The target is KhpA, an RNA-binding protein from Verrucomicrobiota, shown here in a sequence that may cover just one domain. Its binding site is a largely hydrophobic face formed by helices, together with the edge of a neighboring strand.

Target sequence: MTQRKVVRSDTLFCIRTMEAELAIQEFLGYVVVQLIKHPEEASVVHEKDGERHLYKIRLHPDDAGRVIGRNGKTIGAIRSLAIASAQRHGIRIDVEIEDAED

Starting minibinder, 93 residues: DPLPSSGGRIRLADQLDGKGPSRELARFLAGDPRIFRRFLSVLLLVFKTAKKRSPEYARSVRDLFRRIRRILKEDPGFPPESLEIIEEFIKKL

In silico complex, binder last:
């Protein structure tokens, strides 16, 4: 049984690519849920088209401003971190906010 | 392709119900201490915003940090630096 120290980001890259797709989705959910008042109307949806990954943050209309923040500063920080993390794992992503209705 | 069920969708109400971050999320974030520090900085920004809006949200963010710490403590494969970083941030809460 091999007890591992931390797996470097460049080790097991292929396995981490699959895990990164799911982890990005969970990351977005855990951050966004702290900012909103209607979590029952909110979700993060992941769509993959070839090498492009689109994460849709679906929100009650009253919550969009809370997630976007003044001058887009809050969603900008969230998006920038998600993109940087994805790039480290070889994944190209986009993050969008949309109405919870669809 | 994912099934049309919850495979490609995370409902945010489920994130509040105390299930906590997955091991995959913790591994994704804490495997590189520099990225992990940036992630926790974003969460700290969220915590400061939530504290102004609702004490219940501030408690939820604090609980999230503690859950991440527990996952790091239970898995010796994470860098010791990541545990030190999360401990540093929990003290700021």
């Amino acid at each position: 049984m091999t007890q591992r120290k931390v797996v470097r980001s460049d080790t097991l890259f292929c396995i981490r690519t699959m895990e990164a797709e799911l982890a990005i989705q969970e990351f977005l959910g855990y951050v966004v849920v702290q900012l909103i008042k209607h979590p029952e109307e909110a979700s993060v949806v992941h769509e993959k088209d070839g090498e492009r990954h689109l994460y849709k943050i679906r929100l009650h209309p009253d919550d969009a401003g809370r997630v976007i923040g003044r001058n887009g500063k809050t969603i900008g920080a969230i998006r920038s971190l998600a993109i940087a993390s994805a790039q480290r794992h070889g994944i190209r992503i986009d993050v969008e906010i949309e109405d919870a209705e669809d | 392709d994912p099934l049309p069920s919850s495979g490609g969708r995370i409902r945010l109400a489920d994130q509040l119900d105390g299930k906590g971050p997955s091991r995959e999320l913790a591994r994704f974030l804490a495997g590189d201490p520099r990225i992990f520090r940036r992630f926790l900085s974003v969460l700290l920004l969220v915590f400061k915003t939530a504290k102004k809006r609702s004490p219940e949200y501030a408690r939820s963010v604090r609980d999230l940090f503690r859950r991440i710490r527990r996952i790091l403590k239970e898995d010796p494969g994470f860098p010791p630096e990541s545990l030190e970083i999360i401990e540093e941030f929990i003290k700021k809460l």

Structures and outcomes alike are computed, so treat them as a model's plausible estimates rather than measurements. Each trial makes one or two replacements in the binder and is compared with the current lead, initially the starting design.

What does Q15L do in the binder's first helix, where Gln15 touches target Gly29, Tyr30 and Val33 and hydrogen-bonds to the Tyr30 backbone? Predicted binding is improved, and this variant becomes the current lead. Leucine gives up the hydrogen bond but stays against Gly29 and Tyr30, a patch that probably suits a nonpolar side chain. Elsewhere, binder Ser60 gains a hydrogen bond to target Gln34.

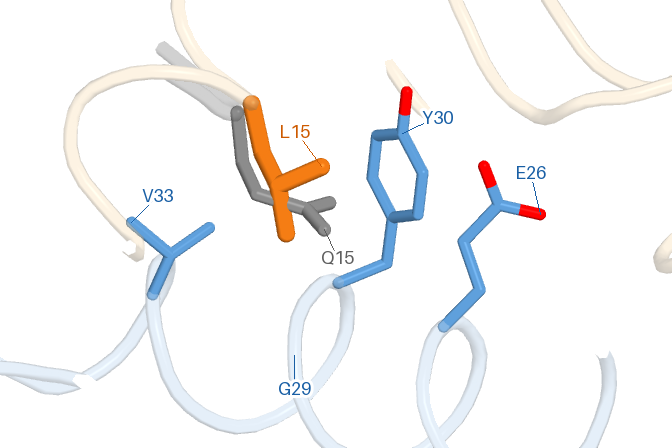
Q15L near target Gly29, Tyr30 and Val33, with the old side chain gray, the new one orange and target residues blue. Here and below, any dashes link polar atoms that lie close in one sampled model; the description keeps to bonds found in a majority of the models.

How do S5W and V42W fare, when binder Ser5 only grazes target Glu47 from a loop and Val42, in the binder's third helix, meets target Ala77 and Leu81? The pair ranks worse. Trp5 finds no lasting partner, while Trp42 also reaches target Val31 and Ile78. Binder Leu64 loses target Tyr30 and Gln34, so the large ring may disturb nearby packing, though either replacement could be responsible.

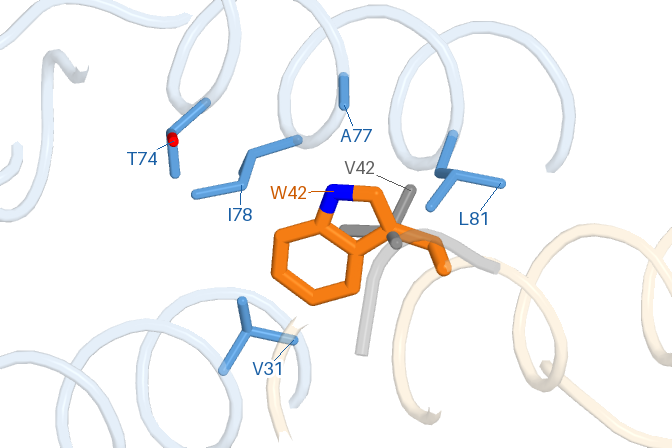
V42W among target Val31, Ala77, Ile78 and Leu81.

Binder Pro21 rests on target Tyr30 from a loop, so what follows from P21Y? It is predicted to be harmful. Tyrosine keeps that contact and adds a hydrogen bond through its backbone, but binder Leu64 loses target Gln34. Proline's rigidity may help shape this loop.

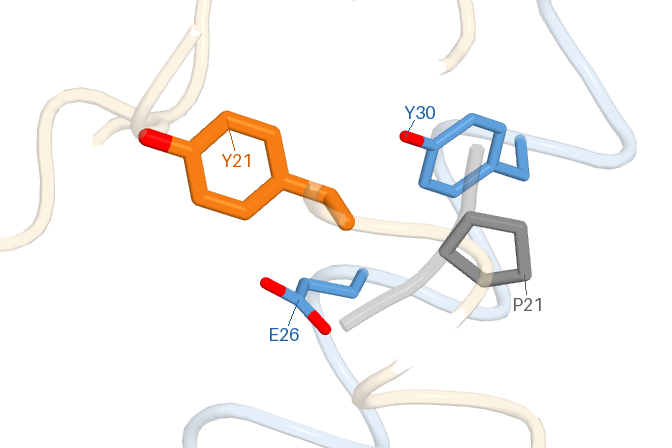
P21Y near target Glu26 and Tyr30, with the old binder overlaid on the new pose.

Binder Ile10 touches target Gln25 and Glu26 and pairs its backbone with target Val44. Binder Leu12 pairs likewise with target Ala42 and nestles among target Gly29, Val32, Val33 and Ser43. What happens with I10H and L12I? Predicted binding is greatly reduced, and the binder can no longer be placed reliably. A more polar ring and a differently branched side chain may together unsettle the backbone pairing.

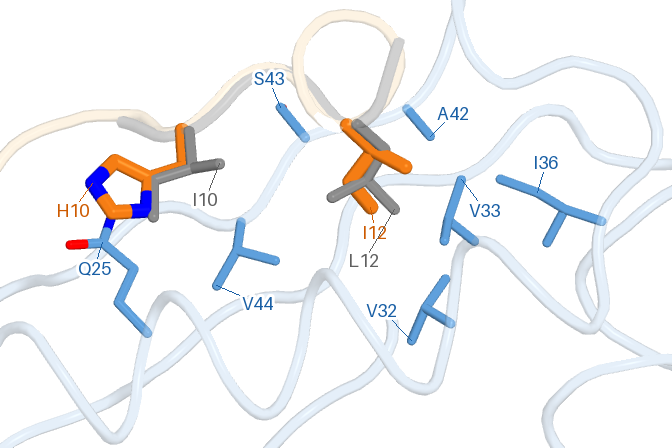
I10H and L12I with target Gln25, Val32, Val33, Ala42 and Val44.

What about R9M and L15Y, given that Arg9 in the binder's strand lies along target Ser43 and Val45, and binder Leu15 against target Gly29 and Tyr30? This trial ranks worse. Methionine keeps the strand contacts and tyrosine adds target Glu26 and Val33, but contacts with target Glu19, Gln34 and Lys37 are lost elsewhere. The bulkier ring may shift the binder.

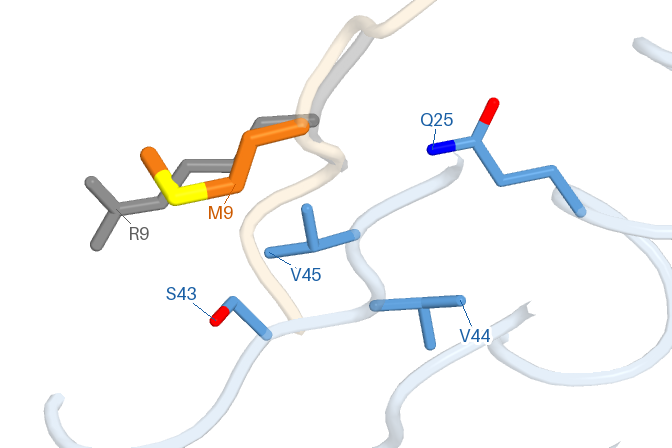
R9M beside target Ser43 and Val45.

In the binder's second helix, Glu24 touches target Glu19 and Leu29 hardly reaches target Phe27. What do E24I and L29F bring? Predicted binding is greatly improved, and both join the current lead. Ile24 contacts target Glu19 and Ala23, while Phe29 settles against target Phe27, Leu81 and Ser85. Removing an acid beside another acid and filling a hydrophobic gap are both plausible gains, which this trial cannot separate.

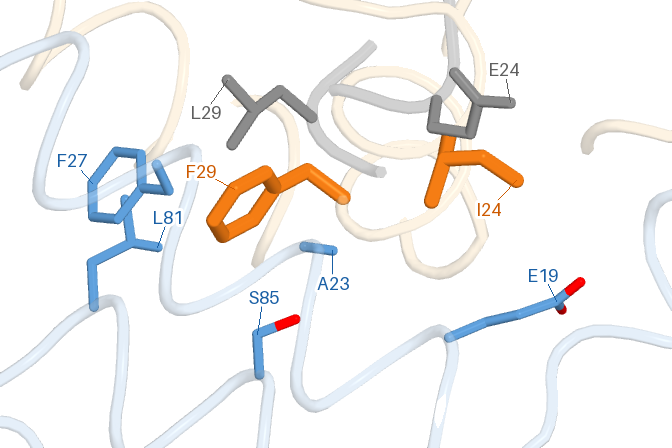
E24I and L29F with target Glu19, Ala23, Phe27, Leu81 and Ser85.

How does V46L affect the binder's third helix, where Val46 sits against target Val31, Gln34 and Leu35? The variant ranks worse. Leucine has the same partners, but distant contacts rearrange, and binder Ser22 loses its hydrogen bond to target Glu26. Valine may already fill this space, leaving a longer side chain to nudge the binder aside.

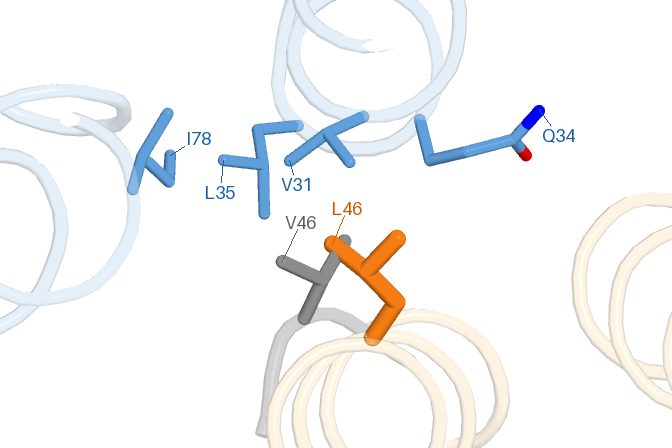
V46L against target Val31, Gln34 and Leu35.

What comes of R11L and F78Q, when binder Arg11 only brushes target Ala42 and Ser43, and Phe78 in a binder loop has no stable target contact? Predicted binding is essentially unchanged, and neither is kept. The new residues engage the target no more than the old ones, which probably explains the tolerance.

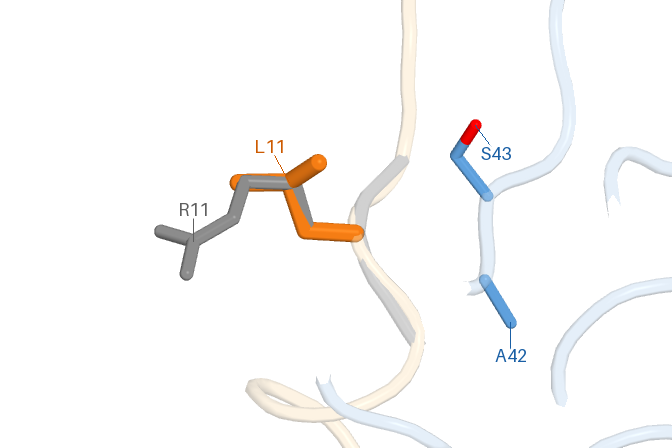
R11L near target Ala42 and Ser43.

Phe39, in the binder's third helix, lies against target Phe27 and Leu81. What if F39K is combined with R11Q at the lightly touching strand position? The pair is predicted to be very harmful. Gln11 remains peripheral, but Lys39 loses Phe27, and binder Phe29 loses target Leu81 and Ser85. Since position 11 tolerates other residues, the likelier cause is a charge replacing a ring within a hydrophobic cluster.

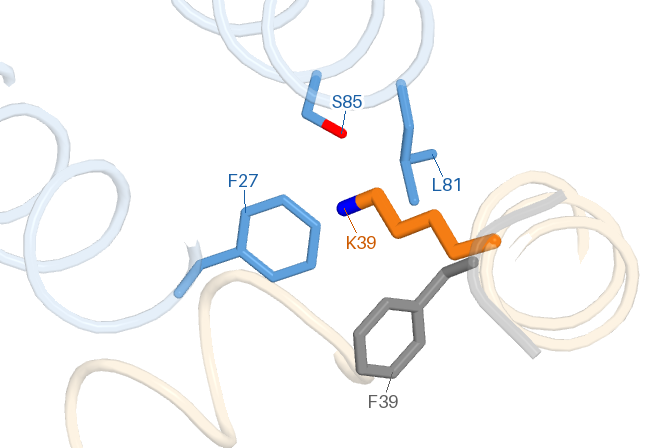
F39K beside target Phe27, Leu81 and Ser85.

Neither Tyr57 nor Ser60, in the binder's fourth helix, holds a steady target contact in the current lead. How do Y57R and S60N compare? They rank better and are carried forward. Arg57 hydrogen-bonds to the backbone of target Val33 and Ile36 and leans on target Gln34, to which Asn60 also hydrogen-bonds. Both side chains seem to have the reach and polar groups this edge of the site can use.

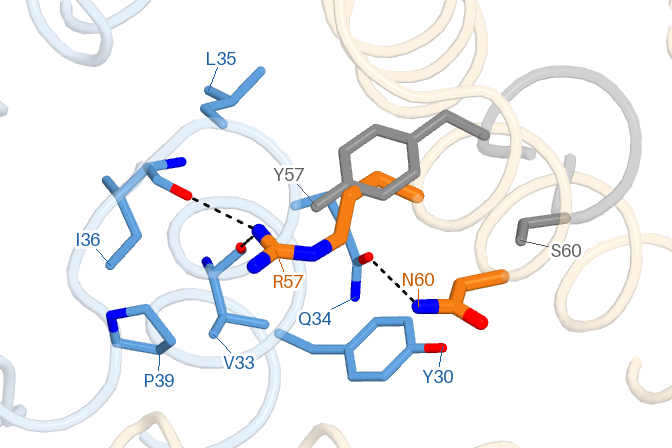
Y57R and S60N near target Val33, Gln34 and Ile36, with the old binder overlaid on the new pose.

What is the effect of L12I with P21N, where binder Leu12 sits among target Gly29, Val32, Val33, Ala42 and Ser43, and binder Pro21 touches target Glu26 and Tyr30? Predicted binding is reduced. Ile12 keeps the backbone pairing but trades Gly29 for target Val44. Asn21 bonds to Glu26 through its backbone and leaves Tyr30. Altered branching, a looser loop or both could account for the loss.

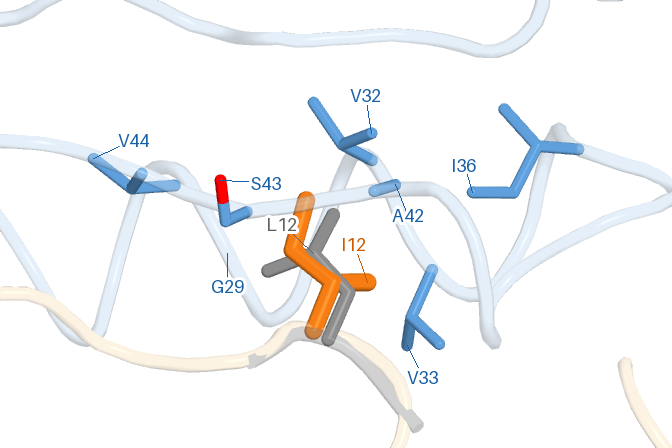
L12I among target Gly29, Val32, Val33, Ala42 and Val44.

Binder Asn60 hydrogen-bonds to target Gln34, so where does N60F rank? It ranks worse than the current lead. The ring lies against target Tyr30 and Gln34 but cannot make that bond, and binder Arg57 loses its contact with Gln34. A polar partner appears to suit this glutamine better than extra hydrophobic surface.

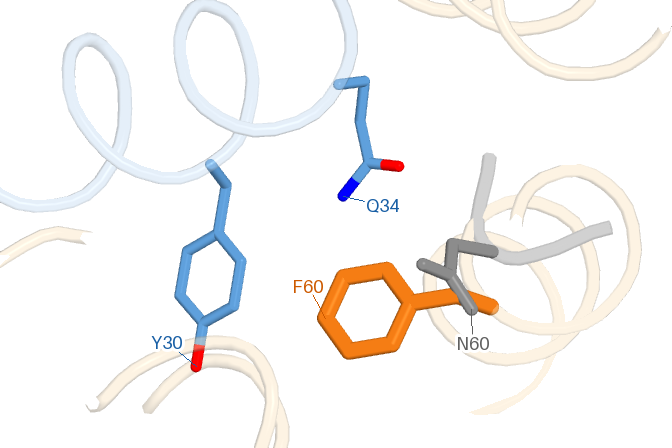
N60F beside target Tyr30 and Gln34.

In the binder's first helix, Ala13 touches target Pro39 and Glu40, and Leu15 covers target Gly29 and Tyr30. What do A13I and L15M do? They are predicted to be harmless, but are not adopted. Ile13 retains a backbone hydrogen bond to Pro39, and Met15 covers the same patch as leucine plus target Glu26. The important interactions apparently survive.

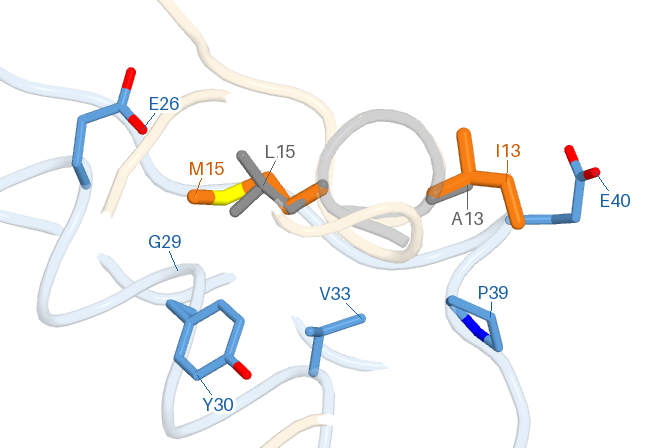
A13I and L15M with target Glu26, Gly29, Tyr30, Pro39 and Glu40.

Does P4L matter, in a binder loop where Pro4 has no regular target partner? Predicted binding is unchanged, and the current lead stands. Leucine finds no partner either, suggesting that this position lies outside the interface.

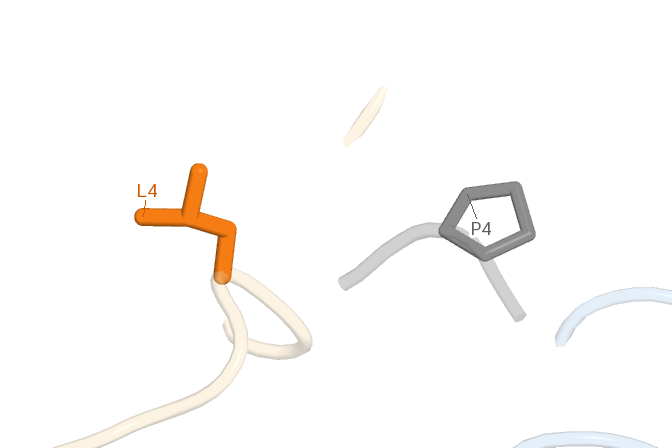
P4L with the old binder overlaid on the new pose and no target residue close enough to draw.

What does reversing a charge with R11D do, where binder Arg11 skims target Ala42 and Ser43? The variant ranks about the same and is set aside. Aspartate makes equally faint contact, so charge seems to count for little here.

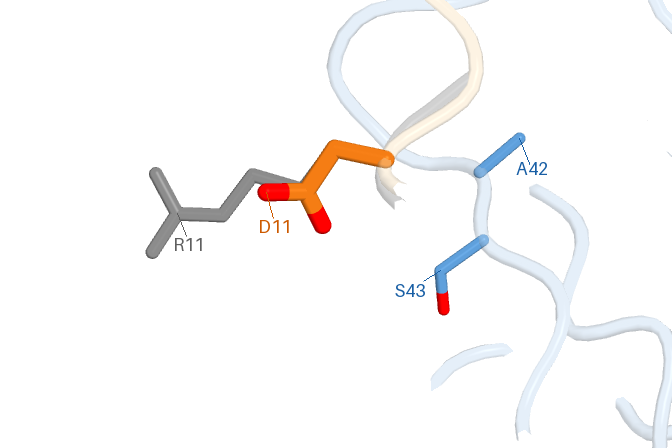
R11D near target Ala42 and Ser43.

Gly7, in a binder loop, shares a backbone hydrogen bond with target His46. How does G7E fare? It is predicted to be harmless, though glycine stays in the current lead. Glu7 rests against His46 without the bond, so either the new contact compensates or the bond contributes little.

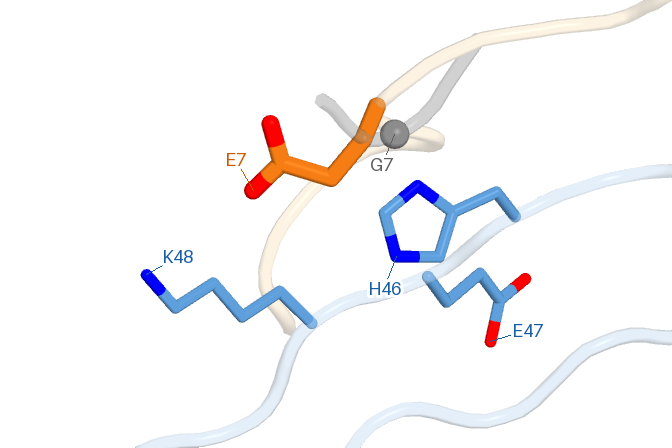
G7E beside target His46, Glu47 and Lys48.

Binder Arg9 lies along target Ser43 and Val45, close to the like charge of target Arg58. What follows from R9L? Predicted binding is about the same, and the replacement is not kept. Leucine preserves both contacts and removes the charge, which suggests that any repulsion is minor.

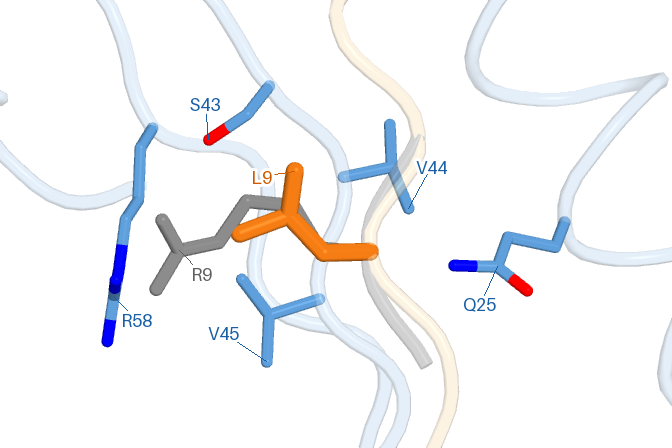
R9L near target Ser43, Val45 and Arg58.

What happens with R11K and R57Y, when binder Arg11 scarcely meets the target and binder Arg57 bonds to the backbone of target Val33 and Ile36? Together they are predicted to be harmful. Lys11 stays marginal. Tyr57 keeps the bond to Ile36 but not Val33, and binder Asn60 loses its bond to target Gln34. The weakened polar network is the probable cause, as arginine offers more hydrogen-bond donors than tyrosine.

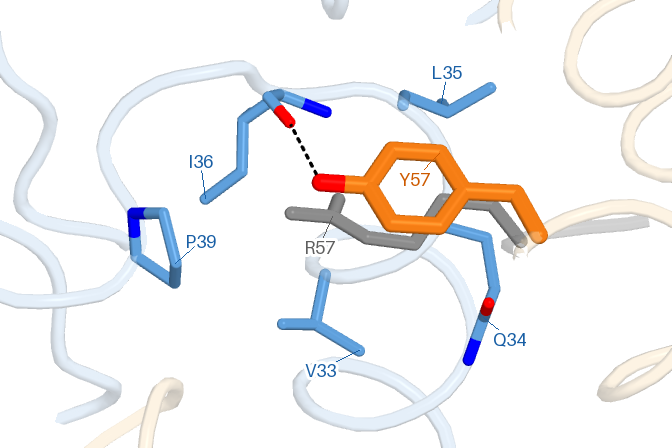
R57Y beside target Val33, Gln34 and Ile36.

How do R9F and G77F rank, with binder Arg9 against target Ser43 and Val45, and binder Gly77 in a loop without consistent target contact? They are about level with the current lead, which is retained. Phe9 keeps the same partners and Phe77 gains none, while binder Gly7 loses its bond to target His46, again at little apparent cost.

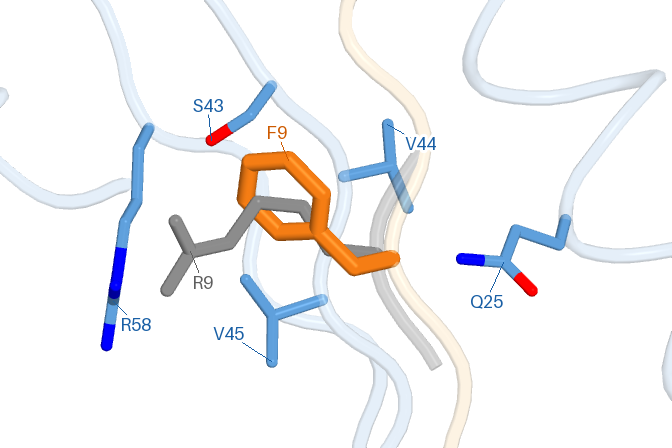
R9F near target Ser43, Val45 and Arg58.

The best design overall carries Q15L, E24I, L29F, Y57R and S60N. It ranks far better than the start, and its interface is predicted with confidence.

Final sequence: DPLPSSGGRIRLADLLDGKGPSRILARFFAGDPRIFRRFLSVLLLVFKTAKKRSPERARNVRDLFRRIRRILKEDPGFPPESLEIIEEFIKKL

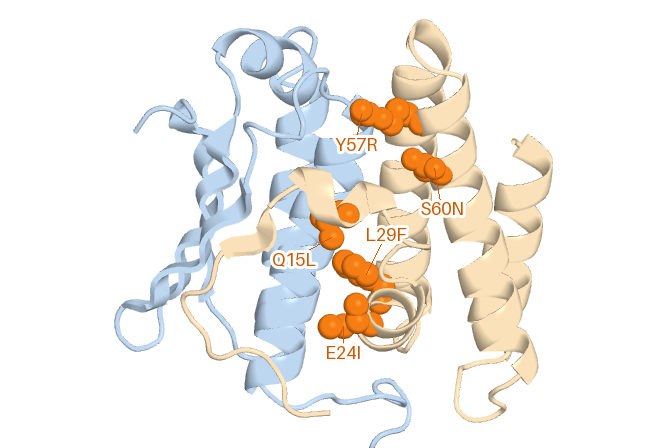
The final complex, with the target pale blue, the binder pale orange and side chains that differ from the start as orange spheres.

The predictions favor a binder that covers the target's helical face with well-fitted nonpolar side chains. Aromatic rings at binder positions 29 and 39 meet target Phe27 and Leu81, isoleucine at 24 lies by target Ala23, and leucine or methionine at 15 covers target Gly29 and Tyr30. Along the target's strand, they favor keeping binder Ile10 and Leu12 with their backbone pairing, and in the nearby binder loop, Pro21. Around target Gln34, the preference turns polar, with binder Arg57 and Asn60 supplying hydrogen bonds. Several of these preferences rest on paired replacements, so individual contributions remain uncertain.

The same predictions argue against a charge at binder position 39, a hydrophobic ring at 60, and extra bulk at 46 and possibly at 15 and 42, even where a larger residue touches more of the target. Binder positions 4, 7, 9, 11, 13, 77 and 78 appear tolerant, but the replacements tried there offer no predicted gain.